The binder, a nanobody, covers a patch of a bacterial plasmid stabilization protein formed mainly by helices and a neighbouring strand. The surface mixes nonpolar side chains with charged ones.

Target: MPKRIRIAAEAEEELRSAIAWYNERRPKLGDELYAEAVDALDRLRETPVGAVPAHGSTAVPAPGSTAKDPVWRVFLKRFPYSVVYMVKGEEIQVIAFAHFKRRPGYWRK

Starting binder: QVQLQESGGGLVQPGGSLRLSCAASGSTFFFDKMGWYRQAPGKQRELVAAINYFRFTKYADSVKGRFTISRDNAKNTVYLQMNSLKPEDTAVYYCTASVLSLKREYWGQGTQVTVSS

Backbone model:
């Protein structure tokens, strides 16, 4: 069963800022980032852990993940970002939209 | 089955305000874009406003500064606050919601907005 997506305010702002930044560099480039991010989120609803073979995305444990508090991430294909999330019941909680240069685990509470 | 239900239409005097709401039900789909179109008698249907999941917005030039679109992602609901209404805003207003990954767009039945003295 597909799960609901909930995106933390901090993650929303990270993606919003990235989209704006790419659009400033080249028209519509941020729109491409948006489309790739939406596609990744939609696939997480159906396959929150595991491989997404056709698109090259695989959910792997993220820095700071533990057996009691699993944290997962998937990498975007064309952009240097990952979607960092937790699975809580019927909900996927996106806690970061992390650029590769950010400190691993910065999304900790 | 996805259903879009508009509410908030009606009759209002020029200069007045209305707030339209549209809730999407019947699915847990991730609606990446929601919006409003309108159609006046004898005219082509036109975009009024659109908003994506991350709240980036787009407005028709004729409504900029007077209308504000917003959404509640938890409720899959989109809103249109319409201020400083003019007789030319009279139309049937249709809610839309789209799922990018399925290349599908859903439409409501429409709600009448009439701006008249």
């Amino acid at each position: 069963m597909p799960k609901r997506i909930r995106i933390a305010a901090e993650a929303e702002e990270e993606l919003r800022s990235a989209i704006a930044w790419y659009n400033e560099r080249r028209p519509k480039l941020g729109d491409e980032l948006y489309a790739e991010a939406v596609d990744a989120l939609d696939r997480l609803r159906e396959t929150p852990v595991g491989a997404v073979p056709a698109h090259g995305s695989t959910a792997v444990p993220a820095p700071g993940s533990t057996a009691k508090d699993p944290v997962w991430r998937v990498f975007l294909k064309r952009f240097p970002y990952s979607v960092v999330y937790m699975v809580k019941g019927e909900e996927i909680q996106v806690i970061a939209f992390a650029h590769f240069k950010r400190r691993p685990g910065y999304w900790r509470k | 089955q996805v259903q879009l239900q508009e509410s908030g239409g009606g009759l209002v005097q020029p200069g007045g305000s209305l707030r339209l709401s549209c809730a999407a039900s019947g699915s847990t789909f991730f609606f990446d874009k929601m919006g409003w179109y309108r159609q006046a008698p004898g005219k082509q249907r036109e975009l009024v406003a659109a908003i994506n999941y991350f709240r980036f917005t787009k407005y028709a030039d004729s409504v900029k500064g007077r209308f504000t679109i917003s959404r509640d992602n938890a409720k899959n609901t989109v809103y249109l606050q319409m201020n400083s209404l003019k007789p030319e805003d009279t139309a049937v207003y249709y809610c839309t919601a789209s799922v990018l990954s399925l290349k599908r767009e859903y439409w409501g039945q429409g709600t009448q907005v009439t701006v008249s003295s």

All structures and binding outcomes here are predictions from modelled complexes, not measurements. Residues are numbered sequentially along each chain, not by an antibody scheme. Every swap is in the binder and is made on the best design so far.

## Mutant 1

Q: Does binding survive F29E and F54Q intact?

A: No, it is predicted to weaken, and no reliable pose emerges. In CDR1, F29 only grazes target R45, while F54 in CDR2 packs against target I7, L15 and Y34. Polar glutamine probably suits that greasy patch poorly, though either swap could be responsible. The starting design stays.

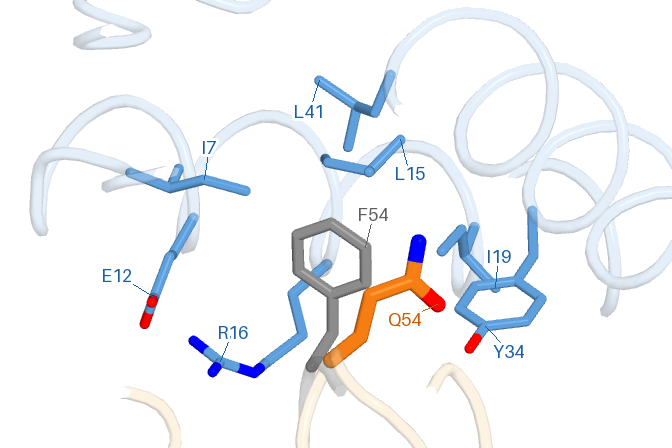
F54Q, laid onto the earlier pose near target I7, L15 and Y34, with the old side chain gray, the new one orange and target residues blue. Each close-up shows one of several predicted models, with close polar atoms joined by dashes; the text goes by what most predictions agree on, which may be fewer bonds.

## Mutant 2

Q: Would F29W with Y53N make the binder better?

A: Probably not; it looks worse, and the model finds no dependable pose. Tryptophan adds bulk beside target R45, and asparagine replaces the CDR2 ring that rests on target I7. Either might hurt, and neither is kept.

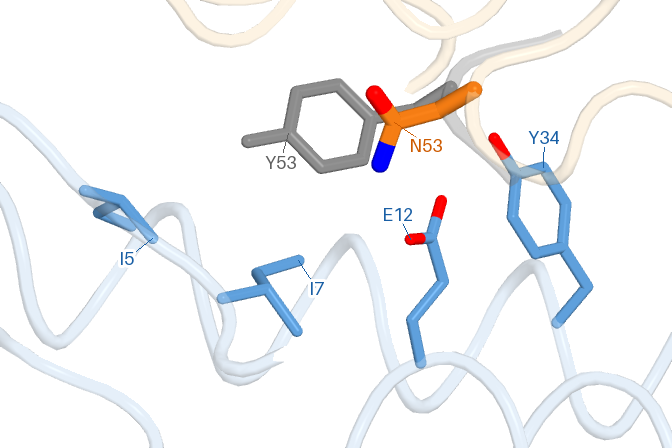
Y53N near target I5, I7, E12 and Y34.

## Mutant 3

Q: Could S101K boost the binder's affinity for the target?

A: Yes, it is predicted to boost binding greatly. In CDR3, S101 hydrogen-bonds to target D42. The longer, positively charged lysine both packs against D42 and forms a salt bridge with it, which plausibly explains the gain. Binder T28 also picks up contact with target P2. This becomes the best design so far.

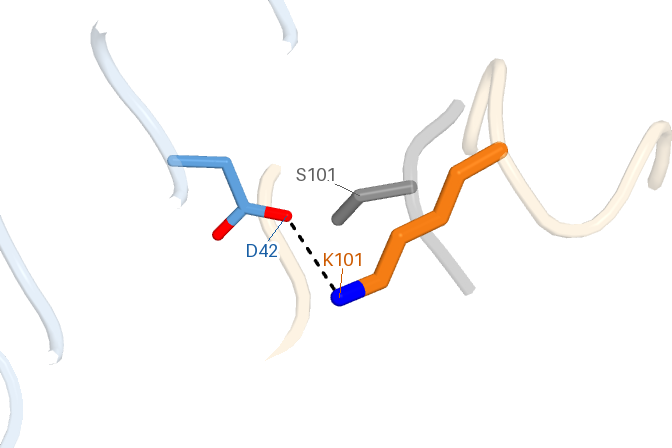
S101K beside target D42.

## Mutant 4

Q: Does the F30Y mutant bind more tightly than the best design so far?

A: No; predicted binding is much weaker. F30 in CDR1 lies against target V38, L41, D42 and R45, and with tyrosine the pose becomes uncertain. The only addition is a hydroxyl, so the site may lack room for it or a hydrogen-bond partner. F30 stays.

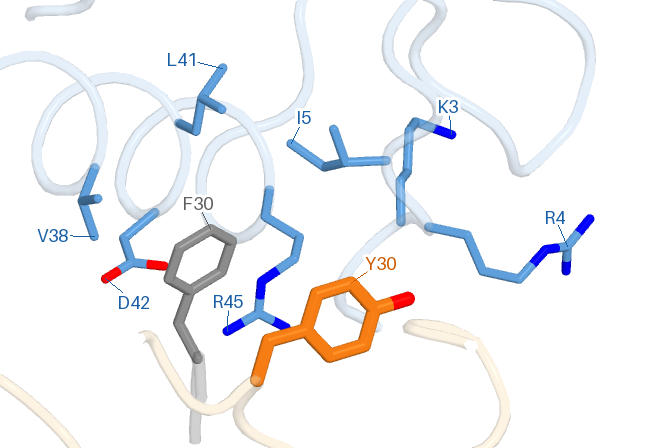
F30Y among target V38, L41, D42 and R45.

## Mutant 5

Q: Do F54L and K101L help or harm binding?

A: They harm predicted binding badly, leaving no trustworthy pose. F54 now reaches target I7, L15, Y34, L41 and F97, a hollow that leucine may fill less well. Leucine at 101 cannot form the salt bridge to target D42. The two effects cannot be separated, and both swaps are dropped.

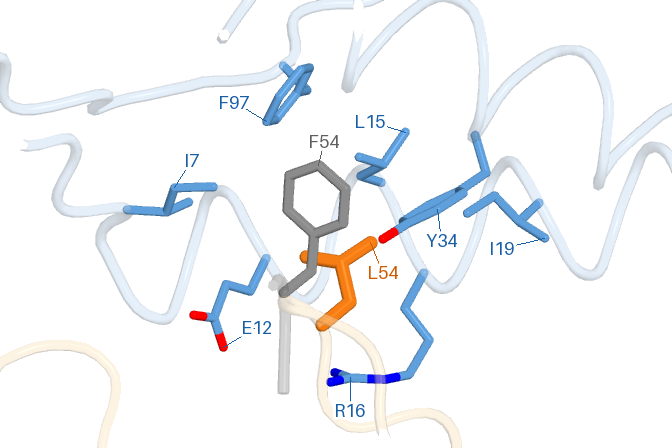
F54L near target I7, L15, Y34 and F97.

## Mutant 6

Q: Does binding survive F30Q and Y53M intact?

A: No, it weakens sharply in the model, which cannot place the binder with confidence. Glutamine brings a polar amide to where F30 meets target V38 and L41, and methionine replaces the ring on target I7. The amide is a plausible but unproven cause. Neither swap is kept.

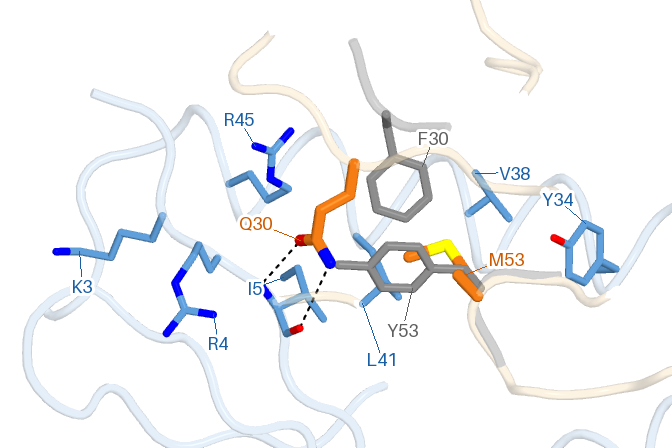
F30Q and Y53M near target I5, Y34, V38 and L41.

## Mutant 7

Q: Would D32F make the binder better?

A: Probably not; it looks far worse, with no convincing pose. D32 in CDR1 hydrogen-bonds to target Y34, partly through backbone, and packs on target V38. A phenyl ring offers no side-chain hydrogen bond and may crowd this spot. D32 stays.

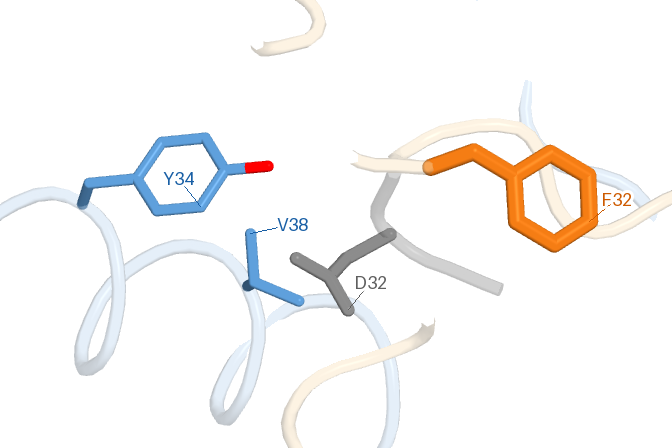
D32F beside target Y34 and V38.

## Mutant 8

Q: Could F29Y with D32E boost affinity?

A: No, the pair is predicted to reduce binding greatly. Y29 merely brushes target R45, as F29 does. E32 keeps the hydrogen bonds to target Y34 but loses the packing on target V38. The longer acid may fit poorly, although F29Y could contribute. Both are set aside.

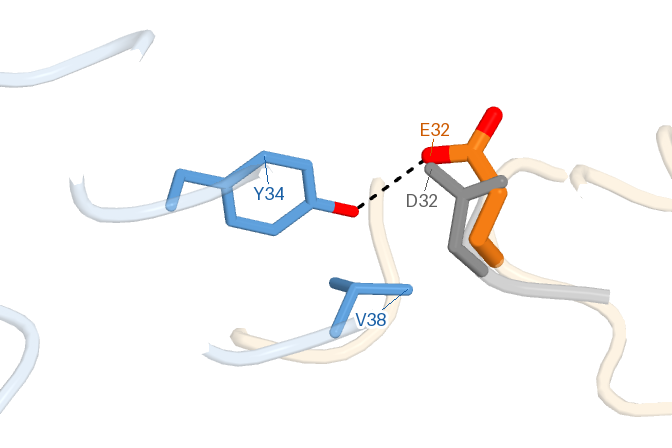
D32E beside target Y34 and V38.

## Mutant 9

Q: Does the F56Y mutant bind more tightly than the best design so far?

A: No; computed binding is far weaker, and the pose is unreliable. F56 in CDR2 rests on target R16 and I19. An added hydroxyl may be hard to accommodate against isoleucine and the arginine's hydrocarbon stem. F56 stays.

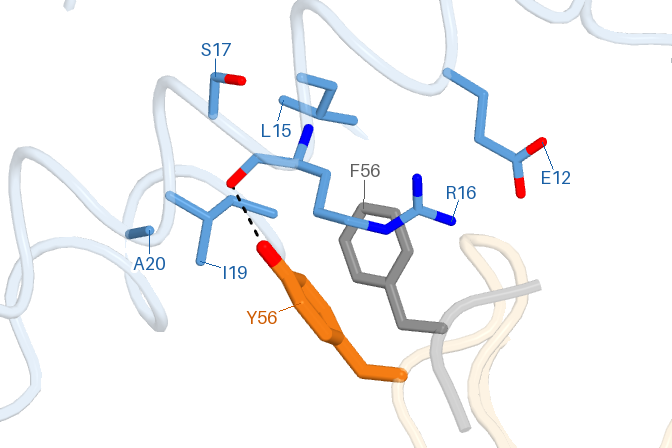
F56Y near target L15, R16 and I19.

## Mutant 10

Q: Do F30L and Y53I help or harm binding?

A: They help, by prediction. L30 keeps the packing on target L41, D42 and R45 but gives up V38. I53 only skims target I7, E12 and L41, whereas Y53 packs on I7. Binder R55 gains packing on target E12. Smaller side chains may let the loops settle more closely, but neither swap can claim the gain alone. Both join K101 in the best design so far.

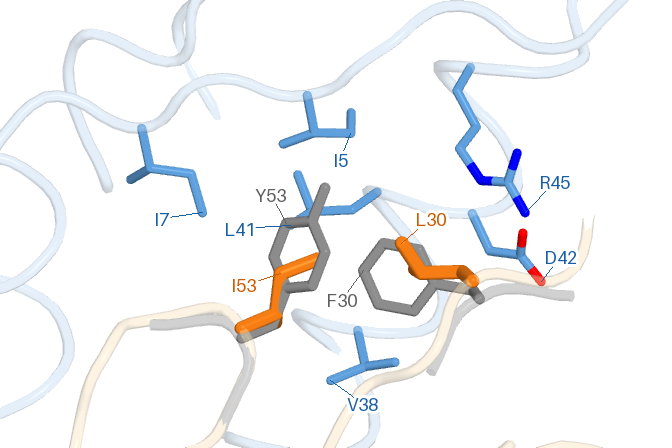
F30L and Y53I near target I7, V38, L41, D42 and R45.

## Mutant 11

Q: Does binding survive L30I intact?

A: Yes, it is predicted to stay about level. I30 packs on the same target residues, L41, D42 and R45, and adds a backbone hydrogen bond to D42. Binder F29 gains contact with target D42, binder T28 loses target P2, and the salt bridge from binder K101 moves from target D42 to D39. These changes seem to balance, and L30 stays.

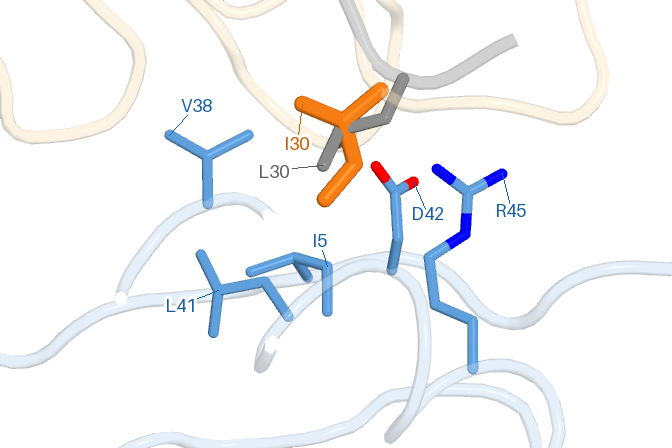
L30I near target L41, D42 and R45.

## Mutant 12

Q: Would N52V with F56Y make the binder better?

A: Probably not; it looks much worse. In CDR2, V52 packs on target Y34 as N52 does. Y56 holds target R16 but loses the contacts F56 makes with target L15 and I19. Elsewhere, binder F54 loses target V38 and binder L100 gains target Y34. F56Y is the likelier cause, since it also fares badly alone. Neither swap is kept.

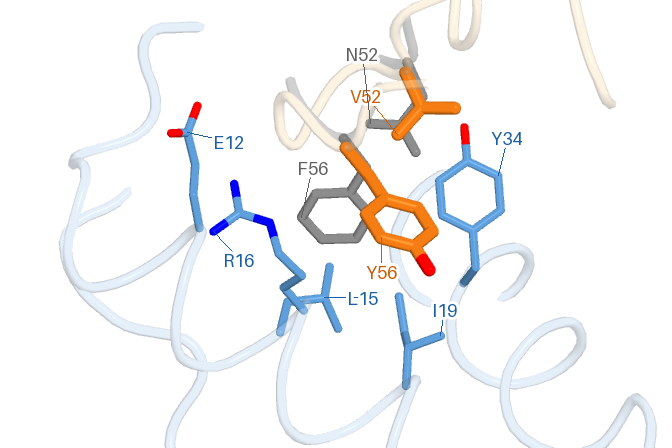
F56Y and N52V near target L15, R16, I19 and Y34.

## Mutant 13

Q: Could T28D with N52T boost affinity?

A: No, binding likely stays level. In CDR1, D28 keeps the backbone hydrogen bond to target R45 but loses threonine's packing on target M1 and P2. T52 still rests on target Y34. Binder F29 and L30 gain contacts with target D42, while binder K101 switches its salt bridge to target D39. The lost packing seems dispensable or compensated, and the best design so far stands.

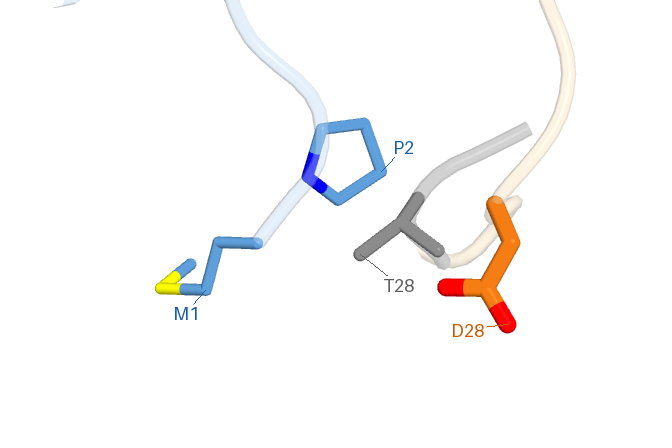
T28D beside target M1 and P2.

## Mutant 14

Q: Does the mutant with F29M and D32N bind more tightly than the best design so far?

A: No; modelled binding is weaker. M29, like F29, hardly meets target R45. N32 retains the hydrogen bonds to target Y34 and the packing on target V38, but no longer packs on Y34. That loss or the missing charge may matter, though such similar contacts explain little. Both swaps are dropped.

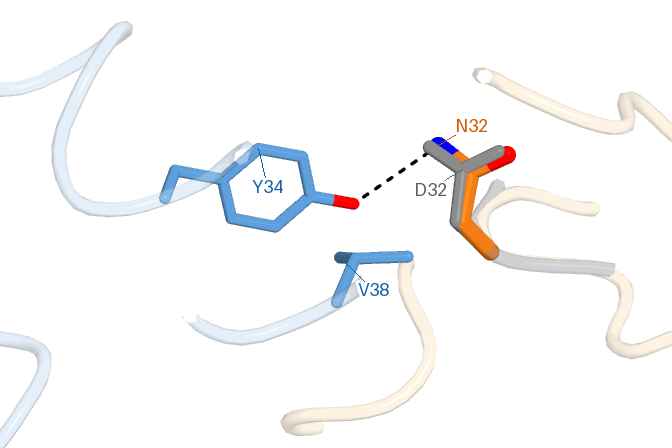
D32N beside target Y34 and V38.

## Mutant 15

Q: Do L30N and F54M help or harm binding?

A: They are predicted to harm it severely, and no credible pose results. Asparagine puts a polar group where L30 meets target L41. Flexible methionine replaces a ring nestled among target I7, L15, Y34, A37, V38, L41 and F97. Either could loosen the nonpolar packing, and neither is kept.

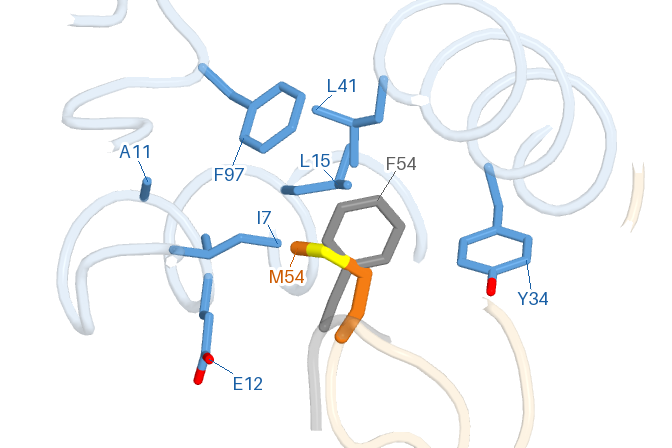
F54M near target I7, L15, Y34, L41 and F97.

## Mutant 16

Q: Does binding survive L100V intact?

A: No, predicted binding falls steeply. L100 in CDR3 packs on target A35 and V38, whereas valine makes no lasting contact, probably because it is too short. Binder F54 also loses target V38, and a new salt bridge from binder K101 to target D39 does not compensate. L100 stays.

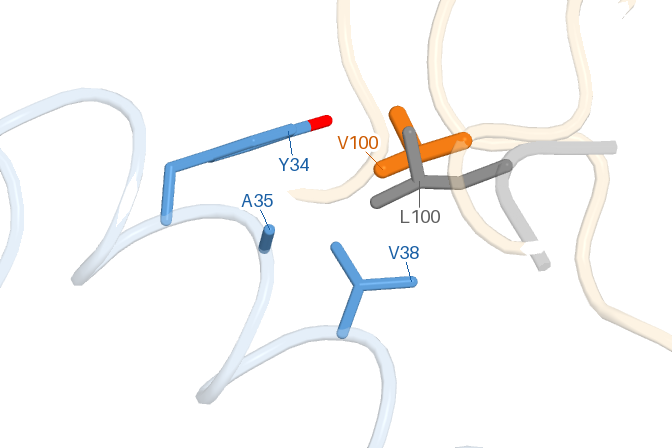
L100V near target Y34, A35 and V38.

## What this target wants

The best design overall is mutant 10, carrying F30L, Y53I and S101K. It has a confidently modelled interface and is predicted to bind far better than the start.

Final binder: QVQLQESGGGLVQPGGSLRLSCAASGSTFLFDKMGWYRQAPGKQRELVAAINIFRFTKYADSVKGRFTISRDNAKNTVYLQMNSLKPEDTAVYYCTASVLKLKREYWGQGTQVTVSS

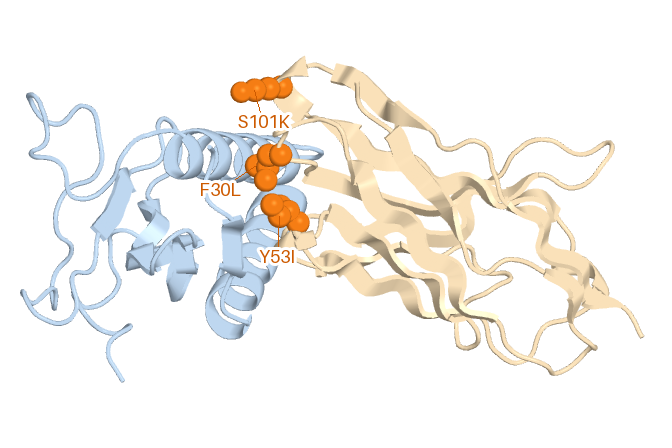
The final complex, with the target pale blue, the binder pale orange and side chains that differ from the start as orange spheres.

The predictions favor a nonpolar core with charged partners at its edges. Binder F54 makes the broadest contact, around target I7, L15, Y34 and F97; every replacement fares worse, though always alongside another swap. The models also favor phenylalanine at binder position 56 against target L15, R16 and I19, leucine at 100 to reach target A35 and V38, and leucine or isoleucine at 30 against target L41.

Among polar contacts, they favor a compact aspartate at binder position 32 beside target Y34 and lysine at 101 near target D42, the clearest single gain. Binder R55 pairs with target E12 but is never varied. Binder positions 28, 52 and 53 appear more flexible.

The predictions argue against tyrosine at binder positions 30 and 56, a bulky ring at 32 and a shorter side chain at 100. Less certainly, they also disfavor polar amides at 30 and 54.